# Redesigning a minibinder against an AlpA family regulator

The target is an AlpA family transcriptional regulator from Halomonas.

Target sequence: MAATTQAPASYGEKVKVWLTVKSLANRFDTHPSTIYRWAQQGRFPKPVKLGENLTRWALSDVEAWEQSQREAC

Starting binder: GKNMSKEAFKALLRELFKDSPKVLEALKELVSRGEFEDAVDLAMFFIMEKLSEENKEILRRYGLSADDFYDLFEQHVEEIFS

Co-folded model of the target and the binder:
């Protein structure tokens, strides 16, 4: 459903933030399947399995990827 | 959005997961618990992360993109294993 994050602390280093595919689709204004396609193609961070069957992305990985896209362009 | 009958979609799932009974079992478990978003994500993870060009060809034979598969699975997830 919705992302599980609250507004993170300004310090950033003590809170792990996990994003769903739907939250990423909204973030990048695209379809959820595009997020999966990017990851499979090696163009976006891969998701991780948390616990039994949760598929999530770490916000830190997503932010690092965003930075790399700005520098490559 | 593609539309597809529930029965045609079930046939597609059987073909896609034919050799992956543990994933299919996990999907059924998630659906039985009402964890529908996680079921959709697991199916998509499997299709896109674990599957070869063969799965893309299966989808193409049914006239479906990966976007179409996501949308159809989400549409049918509550009833697909009943």
């Amino acid at each position: 459903m919705a992302a599980t994050t609250q507004a993170p602390a300004s310090y950033g280093e003590k809170v792990k933030v996990w994003l769903t595919v739907k939250s990423l689709a909204n973030r990048f204004d695209t379809h959820p399947s595009t997020i999966y396609r990017w990851a499979q193609q090696g163009r976006f961070p891969k998701p991780v399995k948390l616990g039994e069957n949760l598929t999530r992305w770490a916000l830190s990985d997503v932010e690092a990827w965003e930075q790399s896209q700005r520098e490559a362009c | 959005g593609k539309n597809m009958s529930k029965e045609a979609f079930k046939a597609l799932l059987r073909e896609l997961f034919k050799d992956s009974p543990k994933v299919l079992e996990a999907l059924k478990e998630l659906v039985s618990r009402g964890e529908f978003e996680d079921a959709v994500d697991l199916a998509m993870f499997f299709i896109m992360e674990k599957l070869s060009e063969e799965n893309k060809e299966i989808l193409r034979r049914y006239g479906l993109s990966a976007d179409d598969f996501y949308d159809l699975f989400e549409q049918h997830v509550e009833e697909i294993f009943s």

Nothing here was measured in a lab: every structure and every outcome came from computational prediction.

1. The first trial made the replacement E49G in a binder loop, where the glutamate had formed a salt bridge with target K46. The design ranked far better and became the template. Glycine only grazed target Q40, but the pose shifted, bringing binder E37 to target R56, D38 to N53 and D41 to T55. Removing the side chain may have let the binder settle differently.

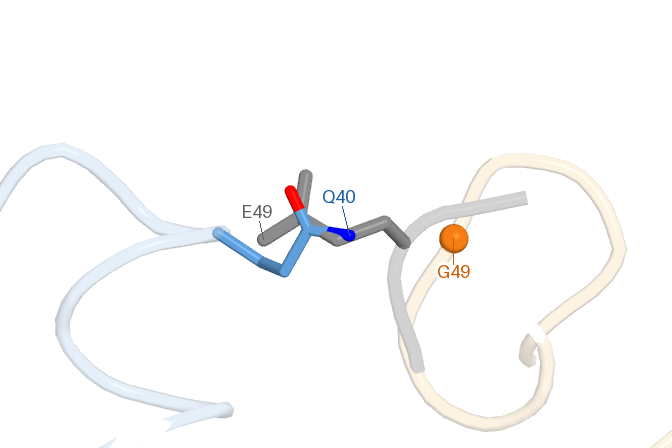
E49G beside target Q40, with the old binder laid onto the new pose, the old side chain in gray, the new in orange and the target in blue. Here and below, any dashes link polar atoms that lie close in one sampled model; some don't hold up in repeat predictions, and the text doesn't count them.

2. L42N changed a leucine in the binder's third helix that had no lasting contact with the target. Predicted binding was far weaker, and the template stayed. The complex could no longer be placed reliably. Contacts do not explain this, though leucine may support the binder's own fold.

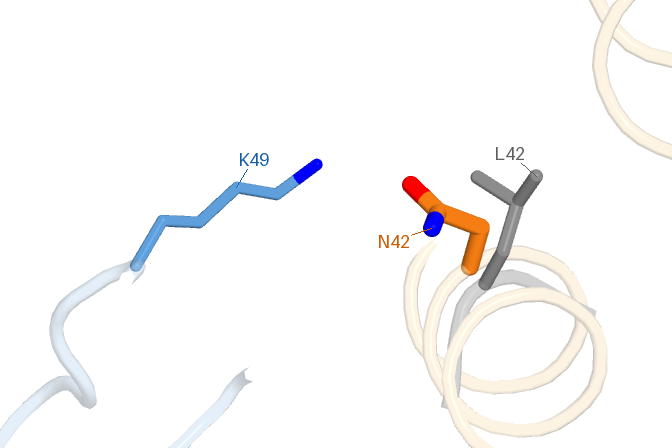
L42N with target K49.

3. F45E replaced a ring that lay against target Y36, Q40, P47, T55 and W57, with a backbone hydrogen bond to Q40. The variant ranked worse and was dropped. Glutamate made a salt bridge with target K49 and a hydrogen bond to T55, while binder E37 lost target R56. The polar contacts apparently could not make up for the lost nonpolar ones.

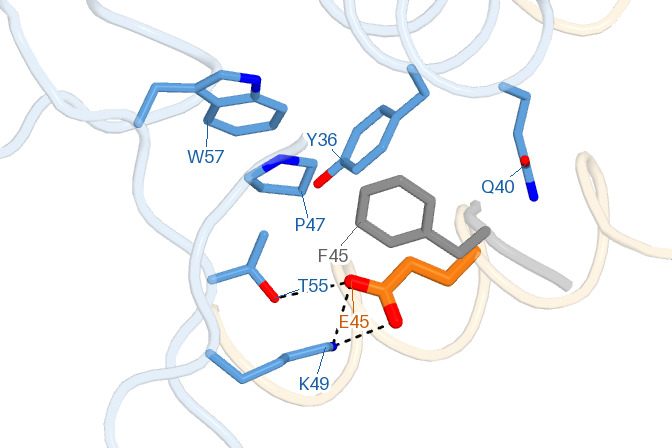
F45E among target Y36, Q40, P47, K49, T55 and W57.

4. D38M and M44L came together in the third helix, where D38 had touched target N53 and L54, and M44 had rested on S33 and Y36. The pair ranked far worse and was discarded. No trustworthy pose emerged, so either the lost charge or the shorter, branched side chain could be responsible.

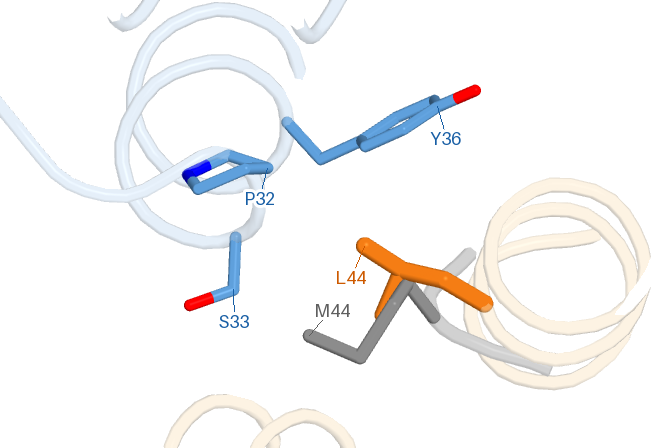
M44L near target P32, S33 and Y36.

5. M48Q put an amide in place of a methionine lying along target Y36, R37 and Q40. The ranking was about the same, so methionine stayed. Glutamine kept the R37 contact and hydrogen bonded to the backbone of target S33, perhaps an even trade for the surface it gave up.

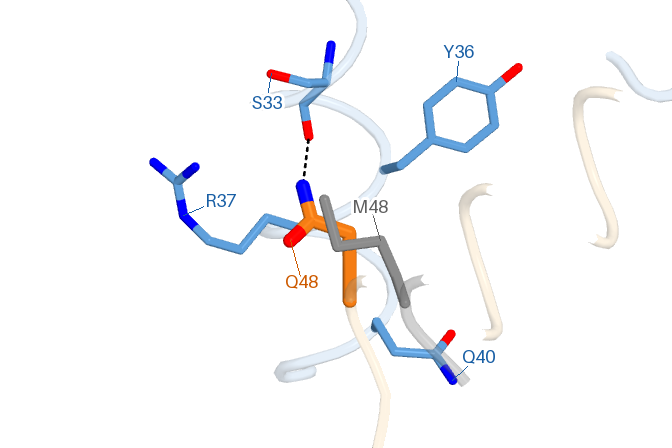
M48Q with target S33, Y36, R37 and Q40.

6. M48Y offered the same Y36, R37 and Q40 patch an aromatic ring. Predicted binding was stronger, and this became the template. Tyrosine touched the same target residues as methionine, so the gain may reflect how its broad, rigid side chain fitted against them.

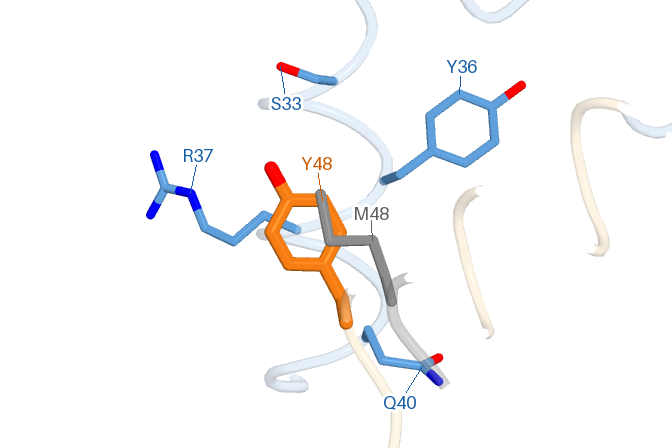
M48Y with target S33, Y36, R37 and Q40.

7. E37K and D38N removed neighboring acids from the binder. E37 had paired with target R56, while D38 had paired with K49 and touched N53. The result ranked worse and was not kept. Lysine found no stable partner, and asparagine retained only N53. Making the binder more positive beside these basic residues probably hurt, though the replacements cannot be separated.

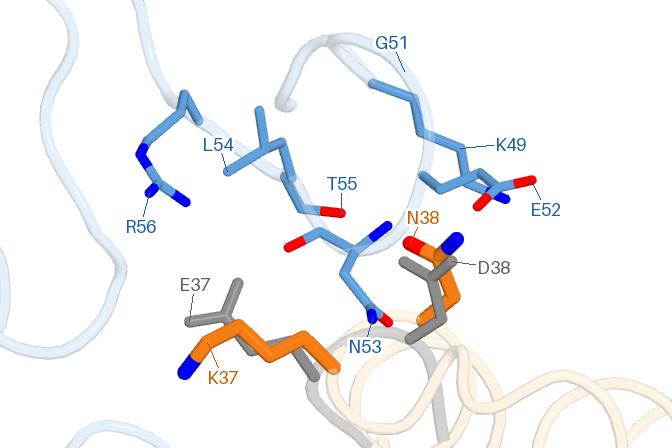
E37K and D38N near target K49, N53 and R56.

8. F45E was tried on the Y48 template, where the phenylalanine contacted target Y36 and Q40. Again predicted binding was weaker, and F45 stayed. This time glutamate merely brushed target K49, reinforcing the inference that a charge suits this spot poorly.

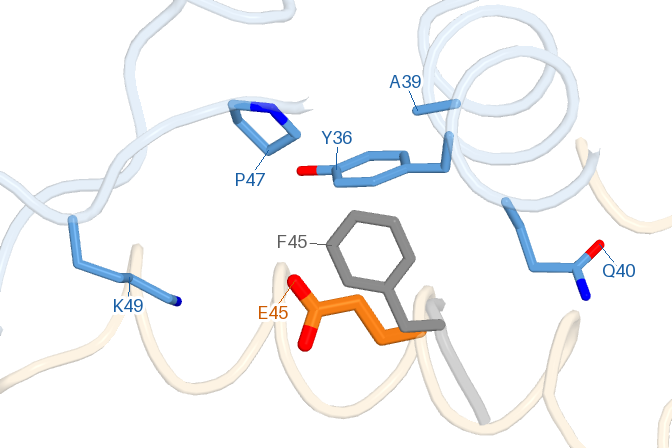
F45E with target Y36, Q40, P47 and K49.

9. F45I was combined with E74Q, altering the ring beside target Y36 and Q40 and a fifth-helix acid paired with target K22. The combination ranked worse and was set aside. Isoleucine kept only Y36, glutamine scarcely reached K22, and binder E37 switched from target R56 to K22. Either the reduced packing or the neutralized acid could account for the decline.

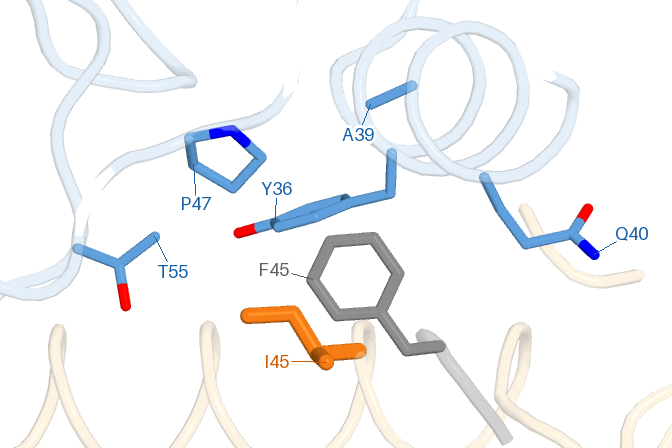
F45I near target Y36, Q40, P47 and T55.

10. D38S and D41N neutralized two binder aspartates. D38 had engaged target K49 and N53, and D41 had hydrogen bonded to Y36 and T55. Predicted binding was essentially unchanged, as was the template. Serine bonded to the N53 backbone, asparagine kept the bond to Y36, and binder R33 gained a salt bridge with target E52. These charges seem dispensable when other polar contacts compensate.

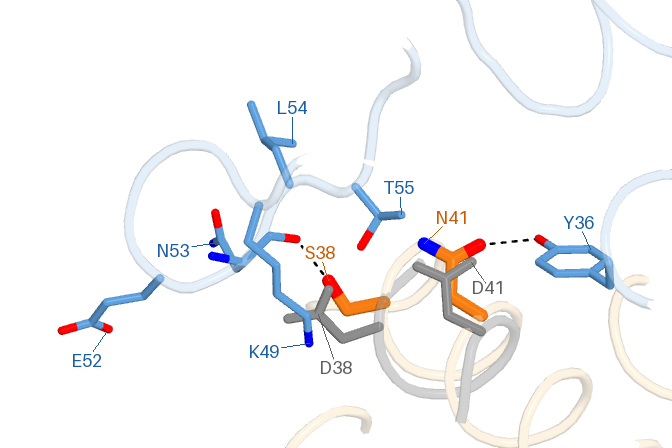
D38S and D41N with target Y36, K49, N53 and T55.

11. D67N and Y70F were conservative replacements in the fifth helix. D67 had touched target H31 and hydrogen bonded to S33, while Y70 lay against H31, P32 and Y36. The design ranked worse and was left behind. Those contacts all survived, and phenylalanine added target K22, so contacts give no explanation. The missing charge or hydroxyl may have mattered.

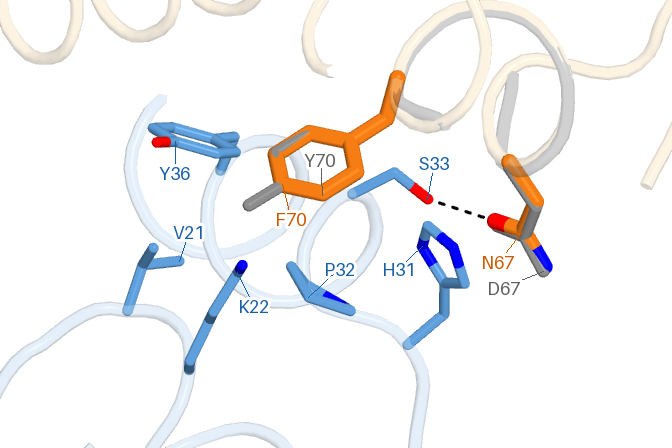
D67N and Y70F with target K22, H31, P32, S33 and Y36.

12. R33K swapped basic residues in the binder's second helix, where arginine had no consistent target partner. The ranking hardly moved, and arginine was retained. Lysine found no partner either, as might be expected for a like-for-like change at the margin.

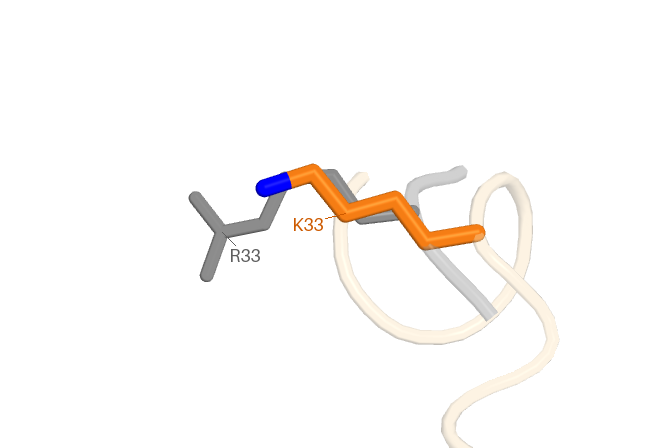
R33K, with no target residue close enough to be drawn.

13. D67S and D71H replaced the binder aspartates around target H31, with D67 hydrogen bonded to S33 and D71 to H31 itself. Predicted binding was far weaker, and the template stood. The pose became too uncertain to interpret. Together the acids plausibly anchor the fifth helix, although this trial did not isolate either.

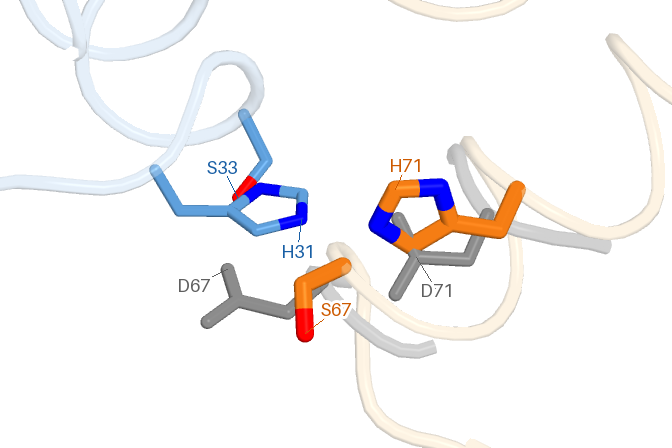
D67S and D71H beside target H31 and S33.

14. F45W and D67E enlarged both the ring facing target Y36 and Q40 and the acid facing H31 and S33. This ranked worse and went no further. Tryptophan reached target Y36, A39, P47 and W57, but glutamate lost the S33 hydrogen bond, and binder E37 lost target R56. The wider nonpolar contact may not have offset those losses.

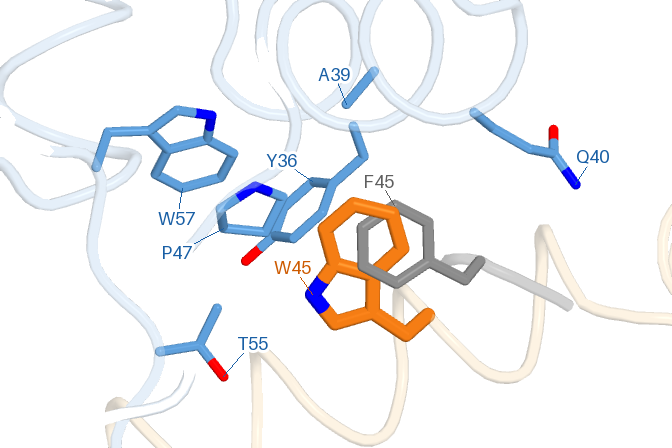
F45W among target Y36, A39, Q40, P47 and W57.

15. E35L and F45L placed leucine at a binder loop position that had grazed target N53 and at the position touching Y36 and Q40. The design ranked better and became the template. L35 had no regular contact and L45 kept only Y36, while binder L30 gained target N53 and E37 lost R56. The contacts leave the gain unexplained, but a ring at 45 was evidently not essential.

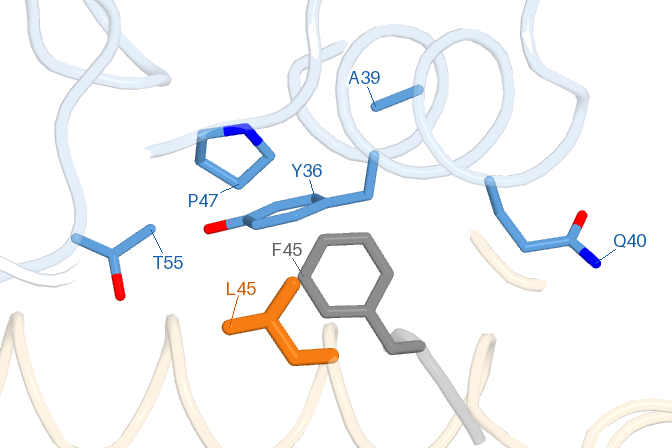
F45L near target Y36, Q40, P47 and T55.

16. R33Q and Y70R changed an arginine loosely adjoining target E52 and N53 and the tyrosine covering H31, P32 and Y36. The variant ranked far worse and was rejected. No reliable arrangement of the complex was found. Trading a ring for a flexible positive side chain near target K22 is the likelier cause, though R33Q may have contributed.

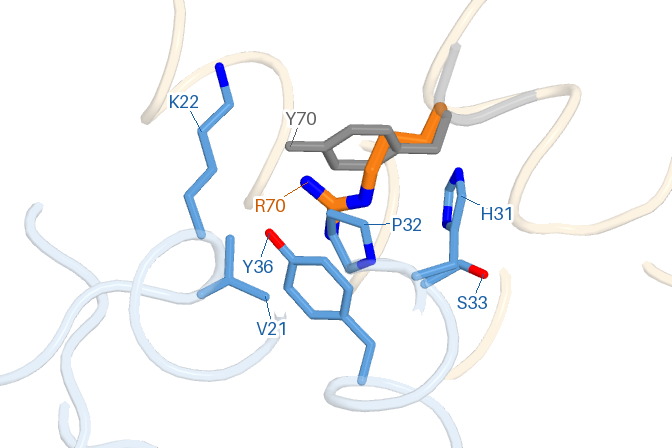
Y70R laid onto the earlier design's pose, near target K22, H31, P32 and Y36.

17. E37Q and I47L altered third-helix residues that, in this template, had no persistent target contacts. Predicted binding was stronger, and both were carried forward. Q37 nestled against target N53 with a backbone hydrogen bond, binder F36 made another to N53, and L35 now met E52 and N53. L47 stayed off the interface, and binder L30, D38 and D41 lost some packing. A closer fit around N53 may explain the gain, but neither replacement can take sole credit.

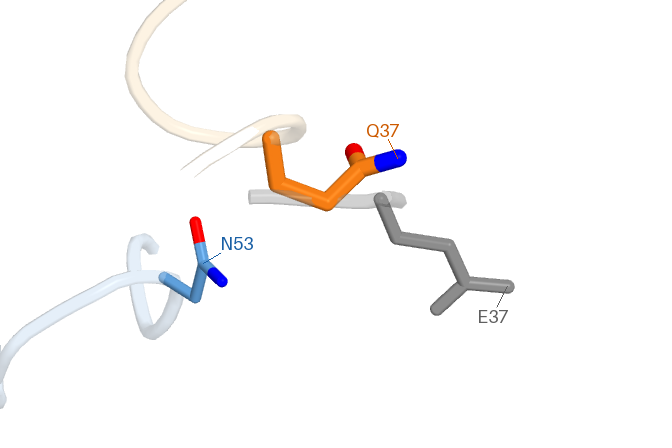
E37Q beside target N53.

18. D71S and E74Y replaced the binder's hydrogen bond partner for target H31 and its salt bridge partner for K22. The ranking was far worse, so both acids stayed. Serine hardly reached H31, and tyrosine offered K22 a hydrogen bond without a countercharge. Both changes probably loosened the fifth helix's hold.

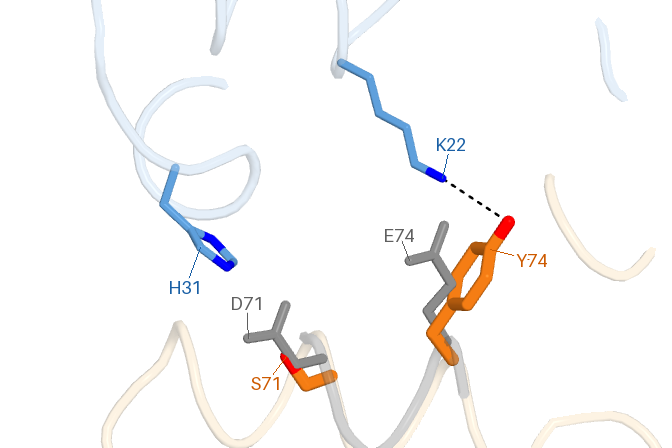
D71S and E74Y with target K22 and H31.

19. Y48F was paired with I80V. Y48 had hydrogen bonded to the backbone of target S33 and lain along S33, Y36, R37 and Q40, while loop residue I80 had no steady contact. Predicted binding was far weaker, and the template was kept. Phenylalanine preserved the packing except at S33 but lost the hydrogen bond, and the bonds from binder F36 and Q37 to target N53 vanished too. The hydroxyl may help hold the pose, although I80V cannot be excluded.

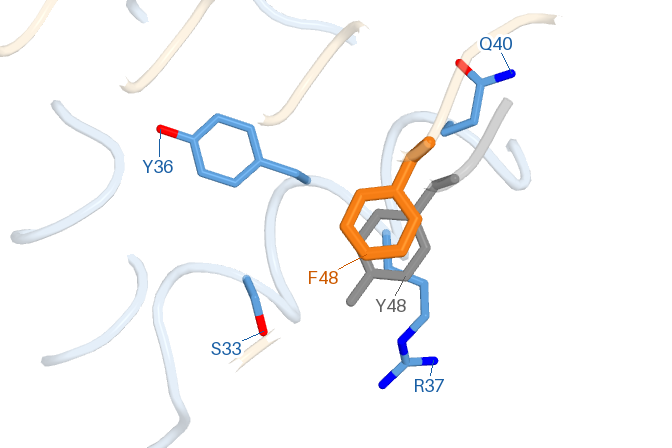
Y48F with target S33, Y36, R37 and Q40.

The best design came from trial 17 and carried E35L, E37Q, F45L, I47L, M48Y and E49G. It ranked far better than the start, with a confidently predicted interface.

Final binder: GKNMSKEAFKALLRELFKDSPKVLEALKELVSRGLFQDAVDLAMLFLYGKLSEENKEILRRYGLSADDFYDLFEQHVEEIFS

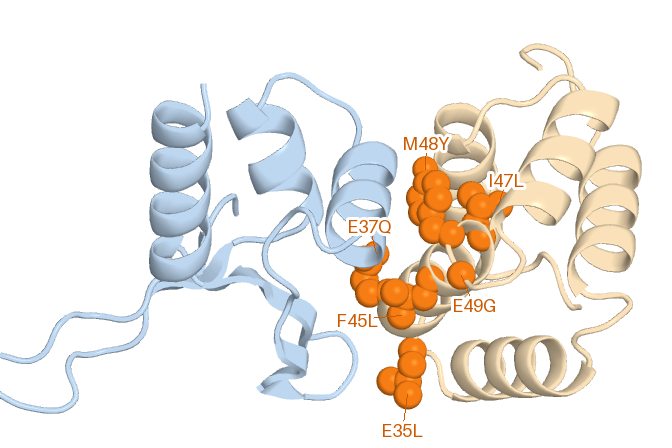
The final complex, with the target in pale blue, the binder in pale orange and side chains that differ from the start as orange spheres.

Against the target's helix from S33 to Q40, the predictions favor tyrosine at binder position 48, offering both a ring and a hydroxyl, with methionine at 44 and a hydrogen bonding residue at 41 for target Y36. They favor glycine at 49 and a nonpolar residue at 45, where leucine served. Around target K22, H31, P32 and S33, they favor keeping binder D67, Y70, D71 and E74, since every paired change involving them ranked worse. At target N53, they favor backbone hydrogen bonds from binder positions 34 and 36 to 38, with neutral glutamine at 37, flanked by salt bridges from binder R33 to target E52 and from D38 to K49.

The predictions argue against glutamate at binder position 45, asparagine at 42 and stripping the fifth helix of its acids. With less certainty, because each came with a second replacement, they also disfavor a positive charge at 37 or 70 and removing the hydroxyl from Y48.